Target, the outer-membrane lipoprotein LolB from Marinobacterium: MRGLLLLAALLLSACSTLQPPSQAPEGSLRGSLGDDWQFEGKAGIRQGEHANSANVDWEQQGDHFDIRLSGPLGQGGMQIVGDDTGVTMQVSGEPEPYQADTPEAVMQQALGWHLPVSQARYWVQGRPDPNIPYQLLSDTEGFEQSGWRIEIQRMTPINENLVLPGRLEFRYSDLSIRLVIRNWIPAD

Starting binder, a nanobody of 123 residues: QVQLQESGGGLVQAGSSLRLACAATGSISEFSAIGWYRQAPGKQRGMVAIIGNNGDIDYADSVKGRFTISRDNAKNTVYLQMNSLKPEDTATYYCHAMRLDYGSGYLSVAAYWGQGTQVTVSS

The two are predicted to dock like this:
């Protein structure tokens, strides 16, 4: 009987390292905007030896999304619009849009990296996708999910009941994206 | 100014192979993605194969297992090996590249197209 109890305890300990987001970072004012929101911000993107930045405007309405990346005057960028049935990417200076089945596919075509955009819609709120396993970081606020490391570097009070990220870093292999969110716009 | 020049197209019988080449001015390691699109008469232009700067490759479902994309950075050339060709593969094949503009320090995406090379597969 003692050996069965020890084996059960070990199994319980192993399972606790893979538990759902209920063990995610807890702020006293932390909340969620759900599936309807918009933010404006700036992404610093590093990959290998080069670094770029972009203004980011991301609007989410249910499964529908509209993501715009641009330079400081709105020049030289791209817009990615779609839902779970199809995606269109418009590139500045191109007369016809690109089409793909997923935002991941179209981002790979344009930027050559595998950002799981369907999960990143949760990550920008400082949360893992609830339907996919994740591991909490031990010494920093954040988590790992789908091979990405998500660090929450600043939380910003939005109102009395809502605290959302003001700065995050997403890392995968040699790709790093630091997102500074200047303005969260709740849906009406 | 980036220029892309395709070669290797032609008229072949079904079941044959062809190898397309795309020579680029400048270094192809500077493209975020480079590869091949095709357009048949009366159809929309479609992706065939794309290779990213990180080496990741995507193929259209219709060509998986028959086509192989590769690159030679020393020659600034991207290849498309097309095996087991079918009449449905008849199209103009375009080399296509996407590049990030590093000059401003801001993300700026630019697309480049070759002139196209005709591939005709007879039954």
């Amino acid at each position: 009987m003692r050996g069965l109890l020890l084996l059960a305890a070990l199994l319980l300990s192993a399972c606790s390292t893979l538990q759902p987001p209920s063990q995610a970072p807890e702020g006293s004012l932390r909340g969620s905007l759900g599936d309807d929101w918009q933010f404006e911000g700036k992404a610093g993107i590093r990959q290998g030896e080069h670094a770029n930045s972009a203004n980011v405007d991301w609007e989410q309405q249910g499964d529908h999304f509209d993501i715009r990346l641009s330079g400081p005057l709105g020049q030289g960028g791209m817009q990615i619009v779609g839902d779970d049935t199809g995606v269109t990417m418009q590139v500045s200076g191109e007369p016809e849009p690109y089409q793909a089945d997923t935002p991941e596919a179209v981002m790979q075509q344009a930027l050559g990296w595998h950002l799981p955009v369907s999960q990143a819609r949760y990550w920008v709120q400082g949360r893992p996708d609830p339907n996919i396993p994740y591991q909490l970081l031990s010494d920093t606020e954040g988590f790992e999910q789908s091979g990405w490391r998500i660090e929450i570097q600043r939380m910003t009070p939005i109102n009395e009941n809502l605290v959302l990220p003001g700065r995050l870093e997403f890392r995968y292999s040699d790709l790093s994206i630091r997102l500074v969110i200047r303005n969260w716009i709740p849906a009406d | 100014q980036v220029q892309l020049q395709e070669s290797g197209g032609g008229l072949v019988q079904a079941g044959s192979s062809l190898r397309l080449a795309c020579a680029a001015t400048g270094s192809i390691s500077e493209f975020s993605a480079i590869g091949w699109y095709r357009q048949a008469p009366g159809k929309q232009r479609g992706m065939v194969a794309i290779i990213g700067n990180n080496g990741d490759i995507d193929y259209a479902d219709s060509v998986k297992g028959r086509f192989t994309i590769s690159r030679d950075n020393a020659k600034n050339t991207v290849y498309l090996q097309m095996n087991s060709l079918k009449p449905e593969d008849t199209a103009t094949y375009y080399c296509h590249a996407m590049r990030l503009d590093y000059g401003s320090g801001y993300l700026s995406v630019a697309a480049y197209w070759g002139q196209g090379t005709q591939v005709t597969v007879s039954s």

The site on LolB combined several strands, their neighbouring loops and a helical stretch from Gln108 to Leu111. The nanobody's CDR3 loop made backbone hydrogen bonds with target Ser53 and Gly76, while CDR1 and CDR2 met the end of the helix. Framework residues also took part, reaching target Glu94, Tyr98 and Gln109.

Residues are numbered sequentially along each chain, not by an antibody scheme. All structures and outcomes here came from computation, and no affinity was measured. Each step made one substitution in the best design so far.

The first step was Ser32Asp in CDR1. The serine had hydrogen-bonded to the backbone of target Ala110 and rested against target Leu111. Predicted binding was far weaker, and the nanobody could no longer be placed reliably. Backbone carbonyls at the end of a helix favor hydrogen-bond donors, so a negative carboxylate was probably a poor replacement for the hydroxyl.

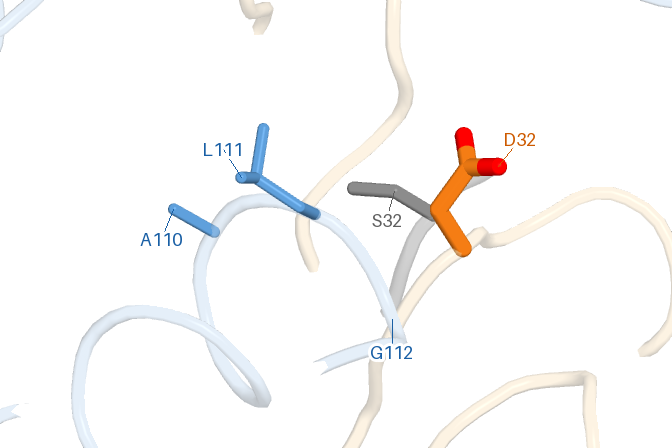
Ser32Asp beside target Ala110, Leu111 and Gly112, with the old side chain gray, the new one orange and target residues blue. These views use one predicted model apiece and draw its polar contacts as dashes; the text counts only contacts that most of the models share.

Val109Asn changed a CDR3 residue that lay against target Met78 and Val91 and paired its backbone with target Gly76. Computed binding went down sharply, leaving no dependable model of the complex. Asparagine could in principle make the same backbone bond, so the likelier problem was a polar amide among nonpolar side chains.

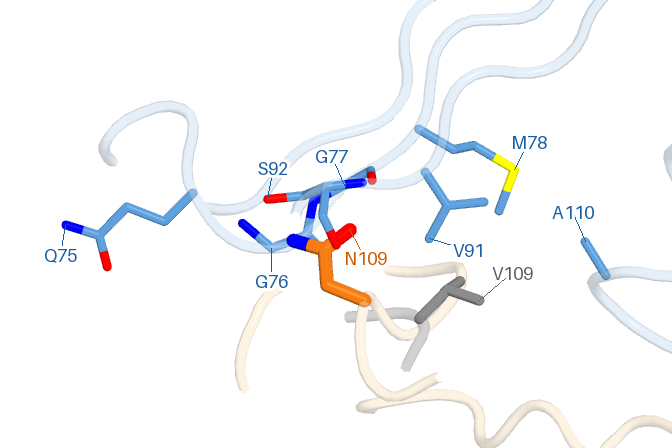
Val109Asn, overlaid on the earlier pose, near target Gly76, Met78 and Val91.

Next came Leu107Ser, also in CDR3. The leucine had touched target Ala54, Leu69 and Leu111, with a backbone hydrogen bond to target Ser53. This variant ranked far lower, and its position on LolB was uncertain. A small polar serine presumably left that hydrophobic patch uncovered.

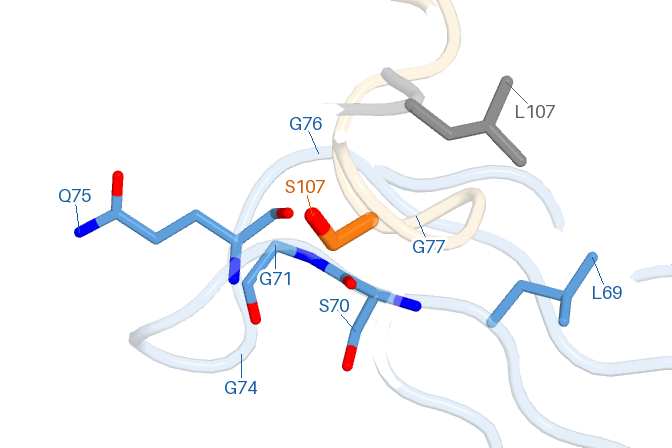
Leu107Ser, overlaid on the earlier pose, near target Leu69, Ser70 and Gly76.

His96Phe, at the base of CDR3, replaced a histidine that both leaned on target Tyr98 and hydrogen-bonded to it. Predicted affinity decreased greatly, so the starting design remained the best so far. No trustworthy complex emerged. Phenylalanine keeps a flat ring but has no ring nitrogens, which suggested that histidine's polarity or smaller size mattered.

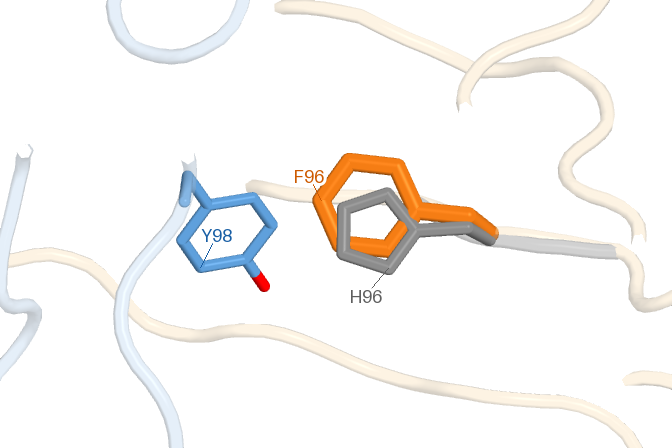
His96Phe, overlaid on the earlier pose, beside target Tyr98.

Leu107Phe returned to the leucine that sat against target Ala54, Leu69 and Leu111. The modelled interaction got much stronger, and the substitution was carried forward. The ring kept those partners and also reached target Ile45, Ser70 and Met78, while the backbone bond to target Ser53 held. Elsewhere, binder Tyr102 gained a hydrogen bond to target Gln47 and contact with target Ala51, although binder Val109 lost touch with target Val91. Read alongside the serine result, this pointed to a hydrophobic pocket that leucine had only partly filled.

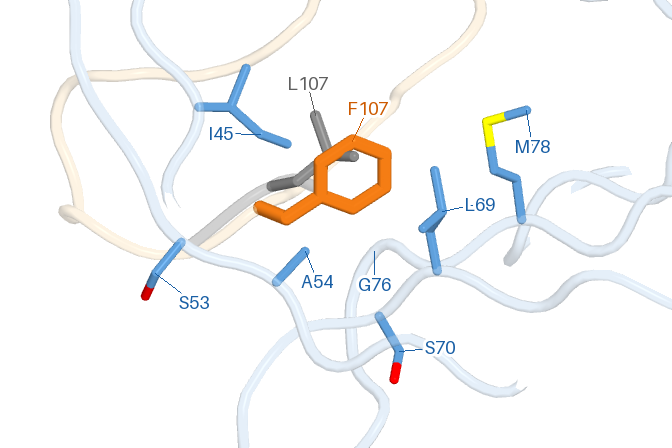
Leu107Phe among target Ile45, Ala54, Leu69, Ser70 and Met78.

Asp101Ser altered a CDR3 residue that only grazed target Asn52. The variant ranked lower than the Phe107 design. Serine grazed the same residue, but neighbouring binder Tyr102 lost its bond to target Gln47 and its packing against target Ala51 and Asn52. The aspartate may have helped shape the loop that presented the tyrosine.

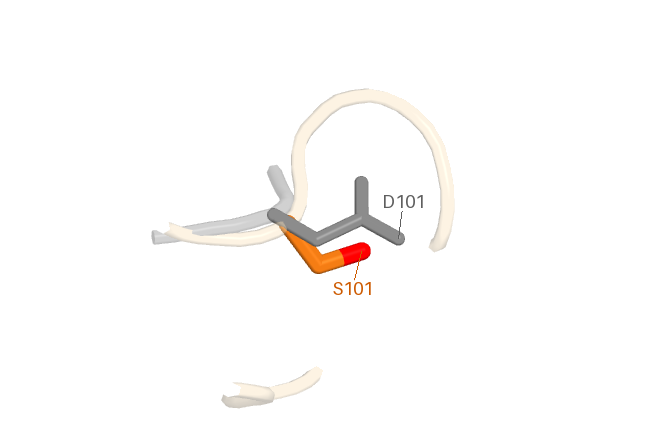
Asp101Ser, with no target residue near enough to be drawn.

In CDR2, Asn54His replaced a side chain that hydrogen-bonded to the backbone of target Gly112. Predicted binding was weaker. The histidine bonded to target Gln47 instead, and binder Tyr102 lost its own bond to that glutamine. The two binder residues may have competed for one partner, so that the new hydrogen bond came at the expense of existing ones.

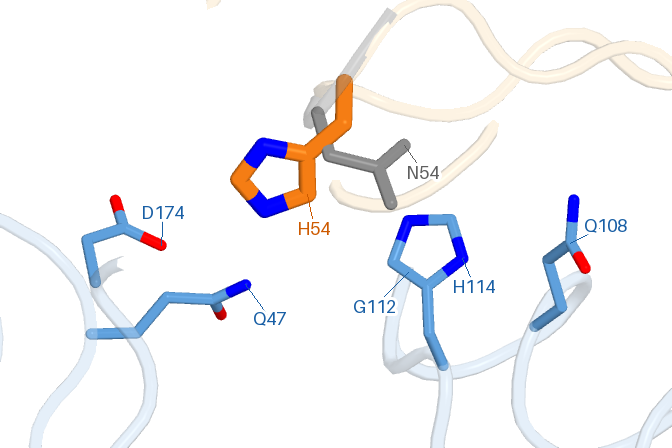
Asn54His near target Gln47, Gly112 and His114.

Tyr102Leu changed the CDR3 tyrosine itself, which bonded to target Gln47 and lay along target His50, Ala51 and Asn52. Computed binding went down. Leucine still touched His50 and Asn52, but neither Ala51 nor Gln47. Being shorter and lacking a hydroxyl, it probably suited this rather polar surface less well.

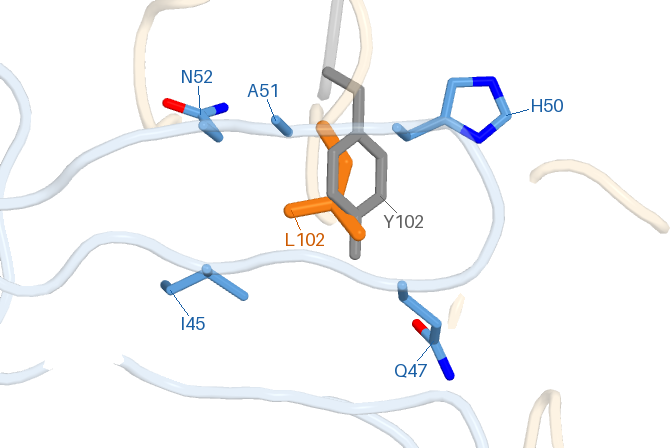
Tyr102Leu beside target Gln47, His50, Ala51 and Asn52.

Asp101Tyr put a large ring where the aspartate had brushed target Asn52. Predicted affinity decreased. The new tyrosine found no consistent partner on LolB, and although binder Val109 regained target Val91, binder Tyr102 again lost its bond to target Gln47. A small and a large replacement had now shared that loss, supporting an indirect role for the aspartate.

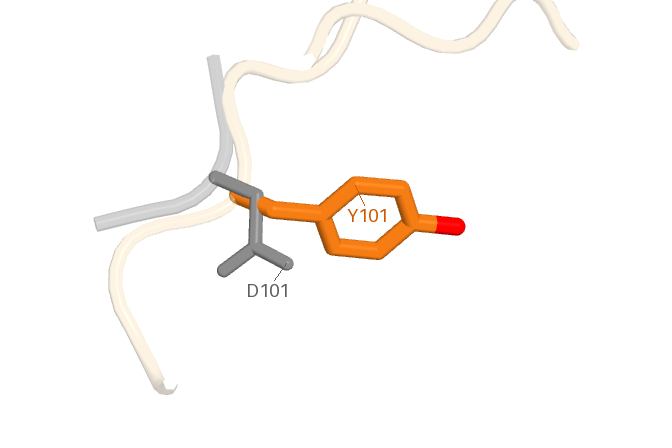
Asp101Tyr, with no target residue within drawing distance.

Ala33Ser added a hydroxyl to a CDR1 residue that, in the best design so far, only skimmed target Gln108 and Gln109. Computed binding went up substantially, and this variant, carrying both Ser33 and Phe107, became the best design so far. The serine settled against target Gln109 and hydrogen-bonded to its backbone. Binder Ser32 gained a bond to the backbone of target Leu111, binder Asn53 bonded to target Gln108, and binder Met98 reached target Met89, while binder Asn54 let go of target Gly112. The hydroxyl probably satisfied an exposed backbone group and helped seat the surrounding loops on the helix.

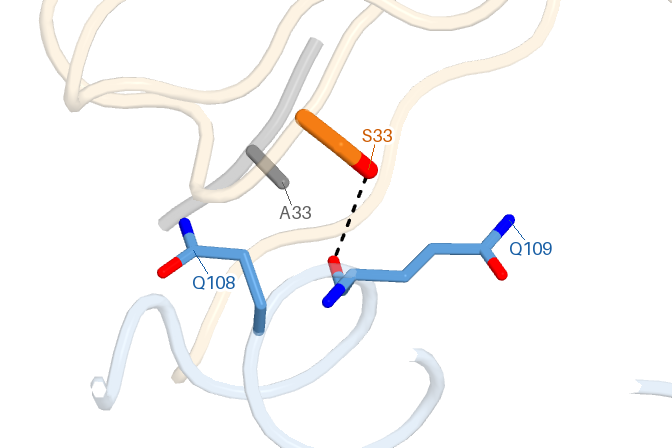
Ala33Ser beside target Gln108 and Gln109.

Ile50Thr placed a smaller, more polar residue in CDR2, where isoleucine rested on target Gln109. The modelled interaction got much weaker. Threonine hardly reached target Gln108 and Gln109. Binder Met47 and Asp58 picked up contacts with Gln109, and binder Asp56 bonded to target His114. However, binder Tyr37 lost its bond to Gln109, binder Ser33 its packing there, and binder Ser32 its bond to target Ala110. Isoleucine's bulk seemed to support an arrangement around the helix that the new contacts could not replace.

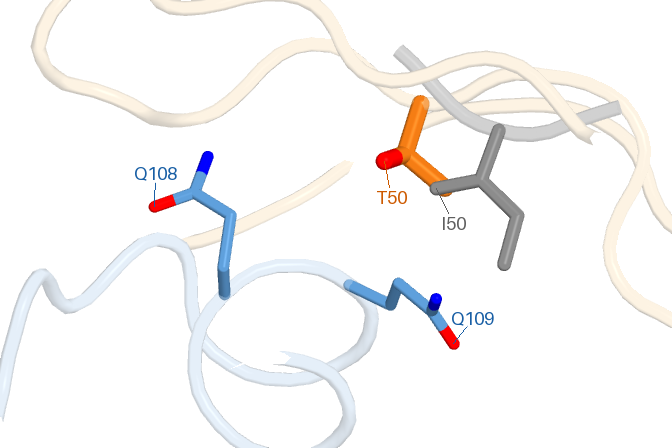
Ile50Thr beside target Gln108 and Gln109.

Ser32Leu replaced the serine that now bonded to the backbones of target Ala110 and Leu111. There was a large decrease in predicted affinity. Leucine still touched Leu111 but made neither bond, and binder Tyr37, Asn53 and Met98 lost links to target Gln109, Gln108 and Met89, respectively. Together with the aspartate result, this suggested that the helix end needed a small hydrogen-bond donor here.

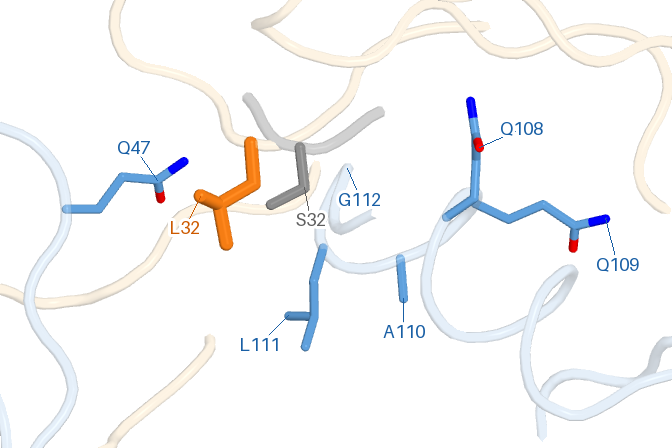
Ser32Leu near target Gln109, Ala110, Leu111 and Gly112.

Asn53Gln lengthened the CDR2 amide that bonded to target Gln108. Predicted binding was essentially unchanged, and the asparagine was retained. Glutamine gave up that bond and only brushed target Gly112. Binder Ser32 lost its bond to target Leu111, while binder Asn54 gained one to target His114. Either the changes roughly balanced, or the lost bonds had contributed little.

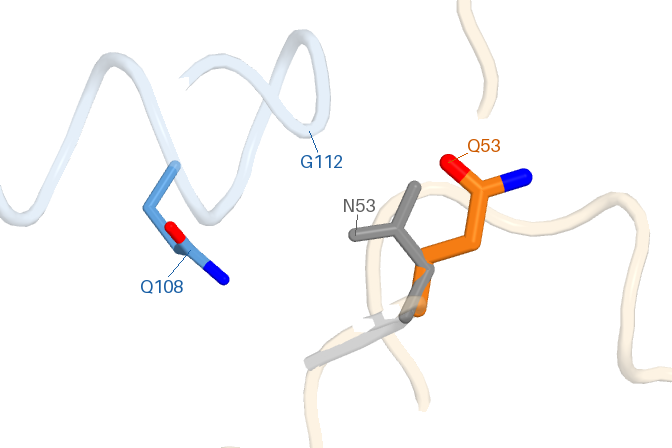
Asn53Gln near target Gln108 and Gly112.

His96Tyr revisited the histidine that touched and hydrogen-bonded to target Tyr98, this time with a ring bearing a hydroxyl. It ranked far lower than the best design so far, with no reliable binding geometry. Tyrosine can form hydrogen bonds, but its polar group lies farther out than histidine's nitrogens. Since phenylalanine had also fared badly, the position probably required a compact ring with polar atoms close in.

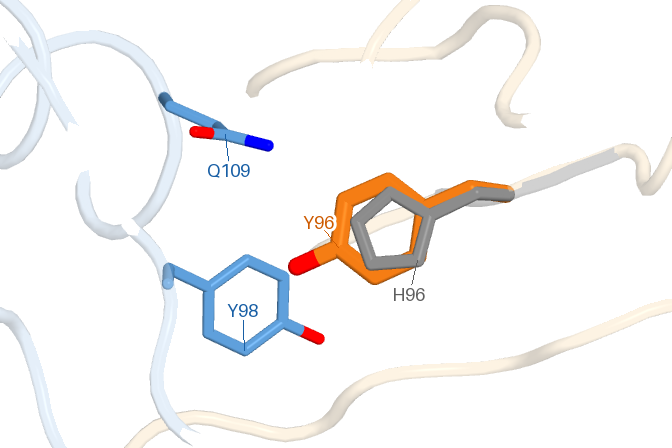
His96Tyr, overlaid on the earlier pose, near target Tyr98 and Gln109.

Asn53Phe exchanged the amide bonded to target Gln108 for a nonpolar ring. The modelled interaction got weaker. Phenylalanine made no lasting contact with LolB, and the changes at binder Ser32 and Asn54 matched those seen with glutamine. The contacts therefore did not explain why this variant did worse, though leaving a hydrophobic ring without a partner may have carried a cost.

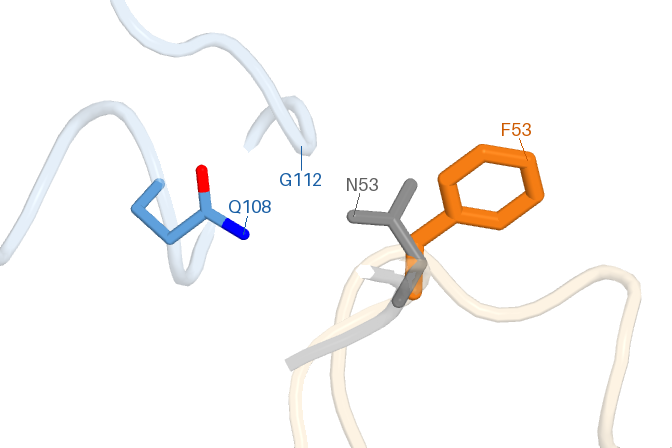
Asn53Phe near target Gln108 and Gly112.

Met98Gln changed a CDR3 side chain nestled among target Met89, Val91, Tyr98, Gln109 and Ala110. Computed binding went down steeply, and the complex could not be modelled with confidence. Glutamine is about as long as methionine, so polarity was the likely cause: an amide would have to shed water to enter this largely nonpolar cluster.

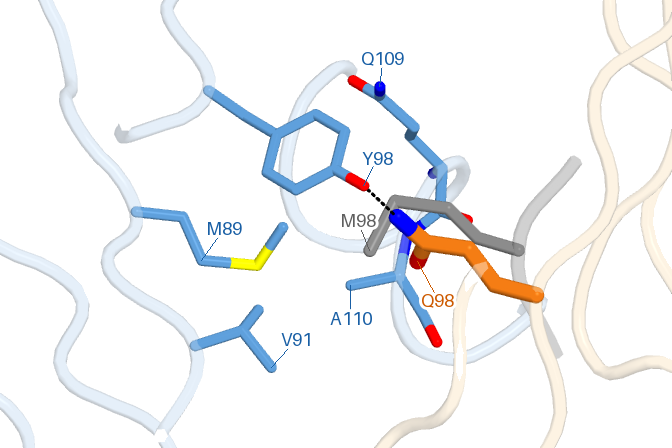
Met98Gln, overlaid on the earlier pose, among target Met89, Val91, Tyr98 and Ala110.

Tyr106Phe removed the hydroxyl from a CDR3 ring lying on target Pro72. The variant ranked about level with the best design so far, which kept its tyrosine. Phenylalanine lay on the same proline, so the ring apparently supplied the contact and the hydroxyl added little.

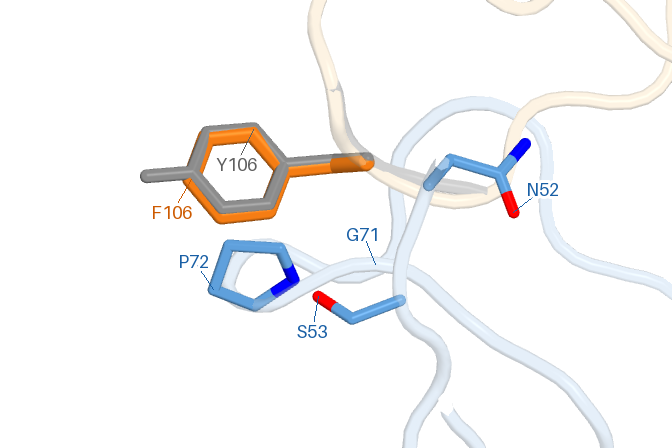
Tyr106Phe beside target Gly71 and Pro72.

Leu100Ile moved the branch point of a CDR3 side chain that touched target Leu111 and target Trp113. Predicted binding was much weaker. Isoleucine kept Leu111 but lost the tryptophan, and binder Ser32, Ile50 and Asn53 lost interactions with target Leu111, Gln109 and Gln108, respectively. Because the two residues are isomers, shape was the probable cause, with branching next to the backbone altering both reach and fit against the helix.

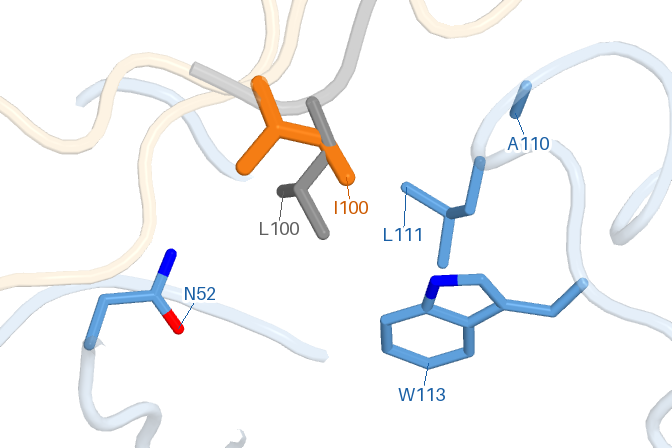
Leu100Ile near target Ala110, Leu111 and Trp113.

The best design overall was Ala33Ser + Leu107Phe, with far stronger predicted binding than the start and a confidently modelled interface: QVQLQESGGGLVQAGSSLRLACAATGSISEFSSIGWYRQAPGKQRGMVAIIGNNGDIDYADSVKGRFTISRDNAKNTVYLQMNSLKPEDTATYYCHAMRLDYGSGYFSVAAYWGQGTQVTVSS

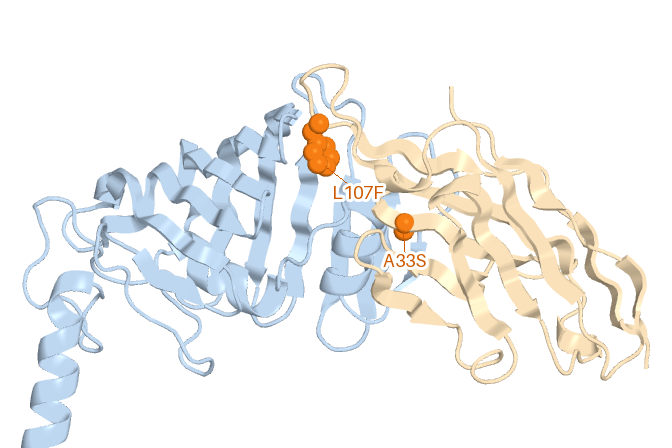
The whole final complex, with LolB pale blue, the nanobody pale orange and its Ser33 and Phe107 side chains as orange spheres.

For this face of LolB, the predictions favored a well-fitted hydrophobic core in CDR3. Binder position 107 did best with phenylalanine, reaching target Ile45, Leu69, Met78 and Leu111. Around it, the preferred binder residues were methionine at 98, leucine rather than isoleucine at 100, and valine at 109. Backbone hydrogen bonds to target Ser53 and Gly76 accompanied this packing, and either tyrosine or phenylalanine at binder position 106 served to cover target Pro72.

Around that core, the predictions favored closely matched polar groups. Serines at binder positions 32 and 33 bonded to the backbone at the end of the target helix, with binder Ile50 resting on target Gln109. Binder His96 suited target Tyr98, and binder Tyr102 reached target Gln47, a bond that was lost when binder Asp101 or Asn54 was replaced. Binder position 53 accepted either amide. The framework contacts of binder Tyr37 and Trp113 were present in the final model, but neither residue was varied.

On the binder, the predictions argued against polar replacements at 50, 98, 107 and 109, negative charge or bulk at 32, larger rings at 96, and a nonpolar ring at 53. They favored added size or polarity where the target offered a matching partner: a hydrophobic pocket for a ring, or a backbone group for a hydroxyl.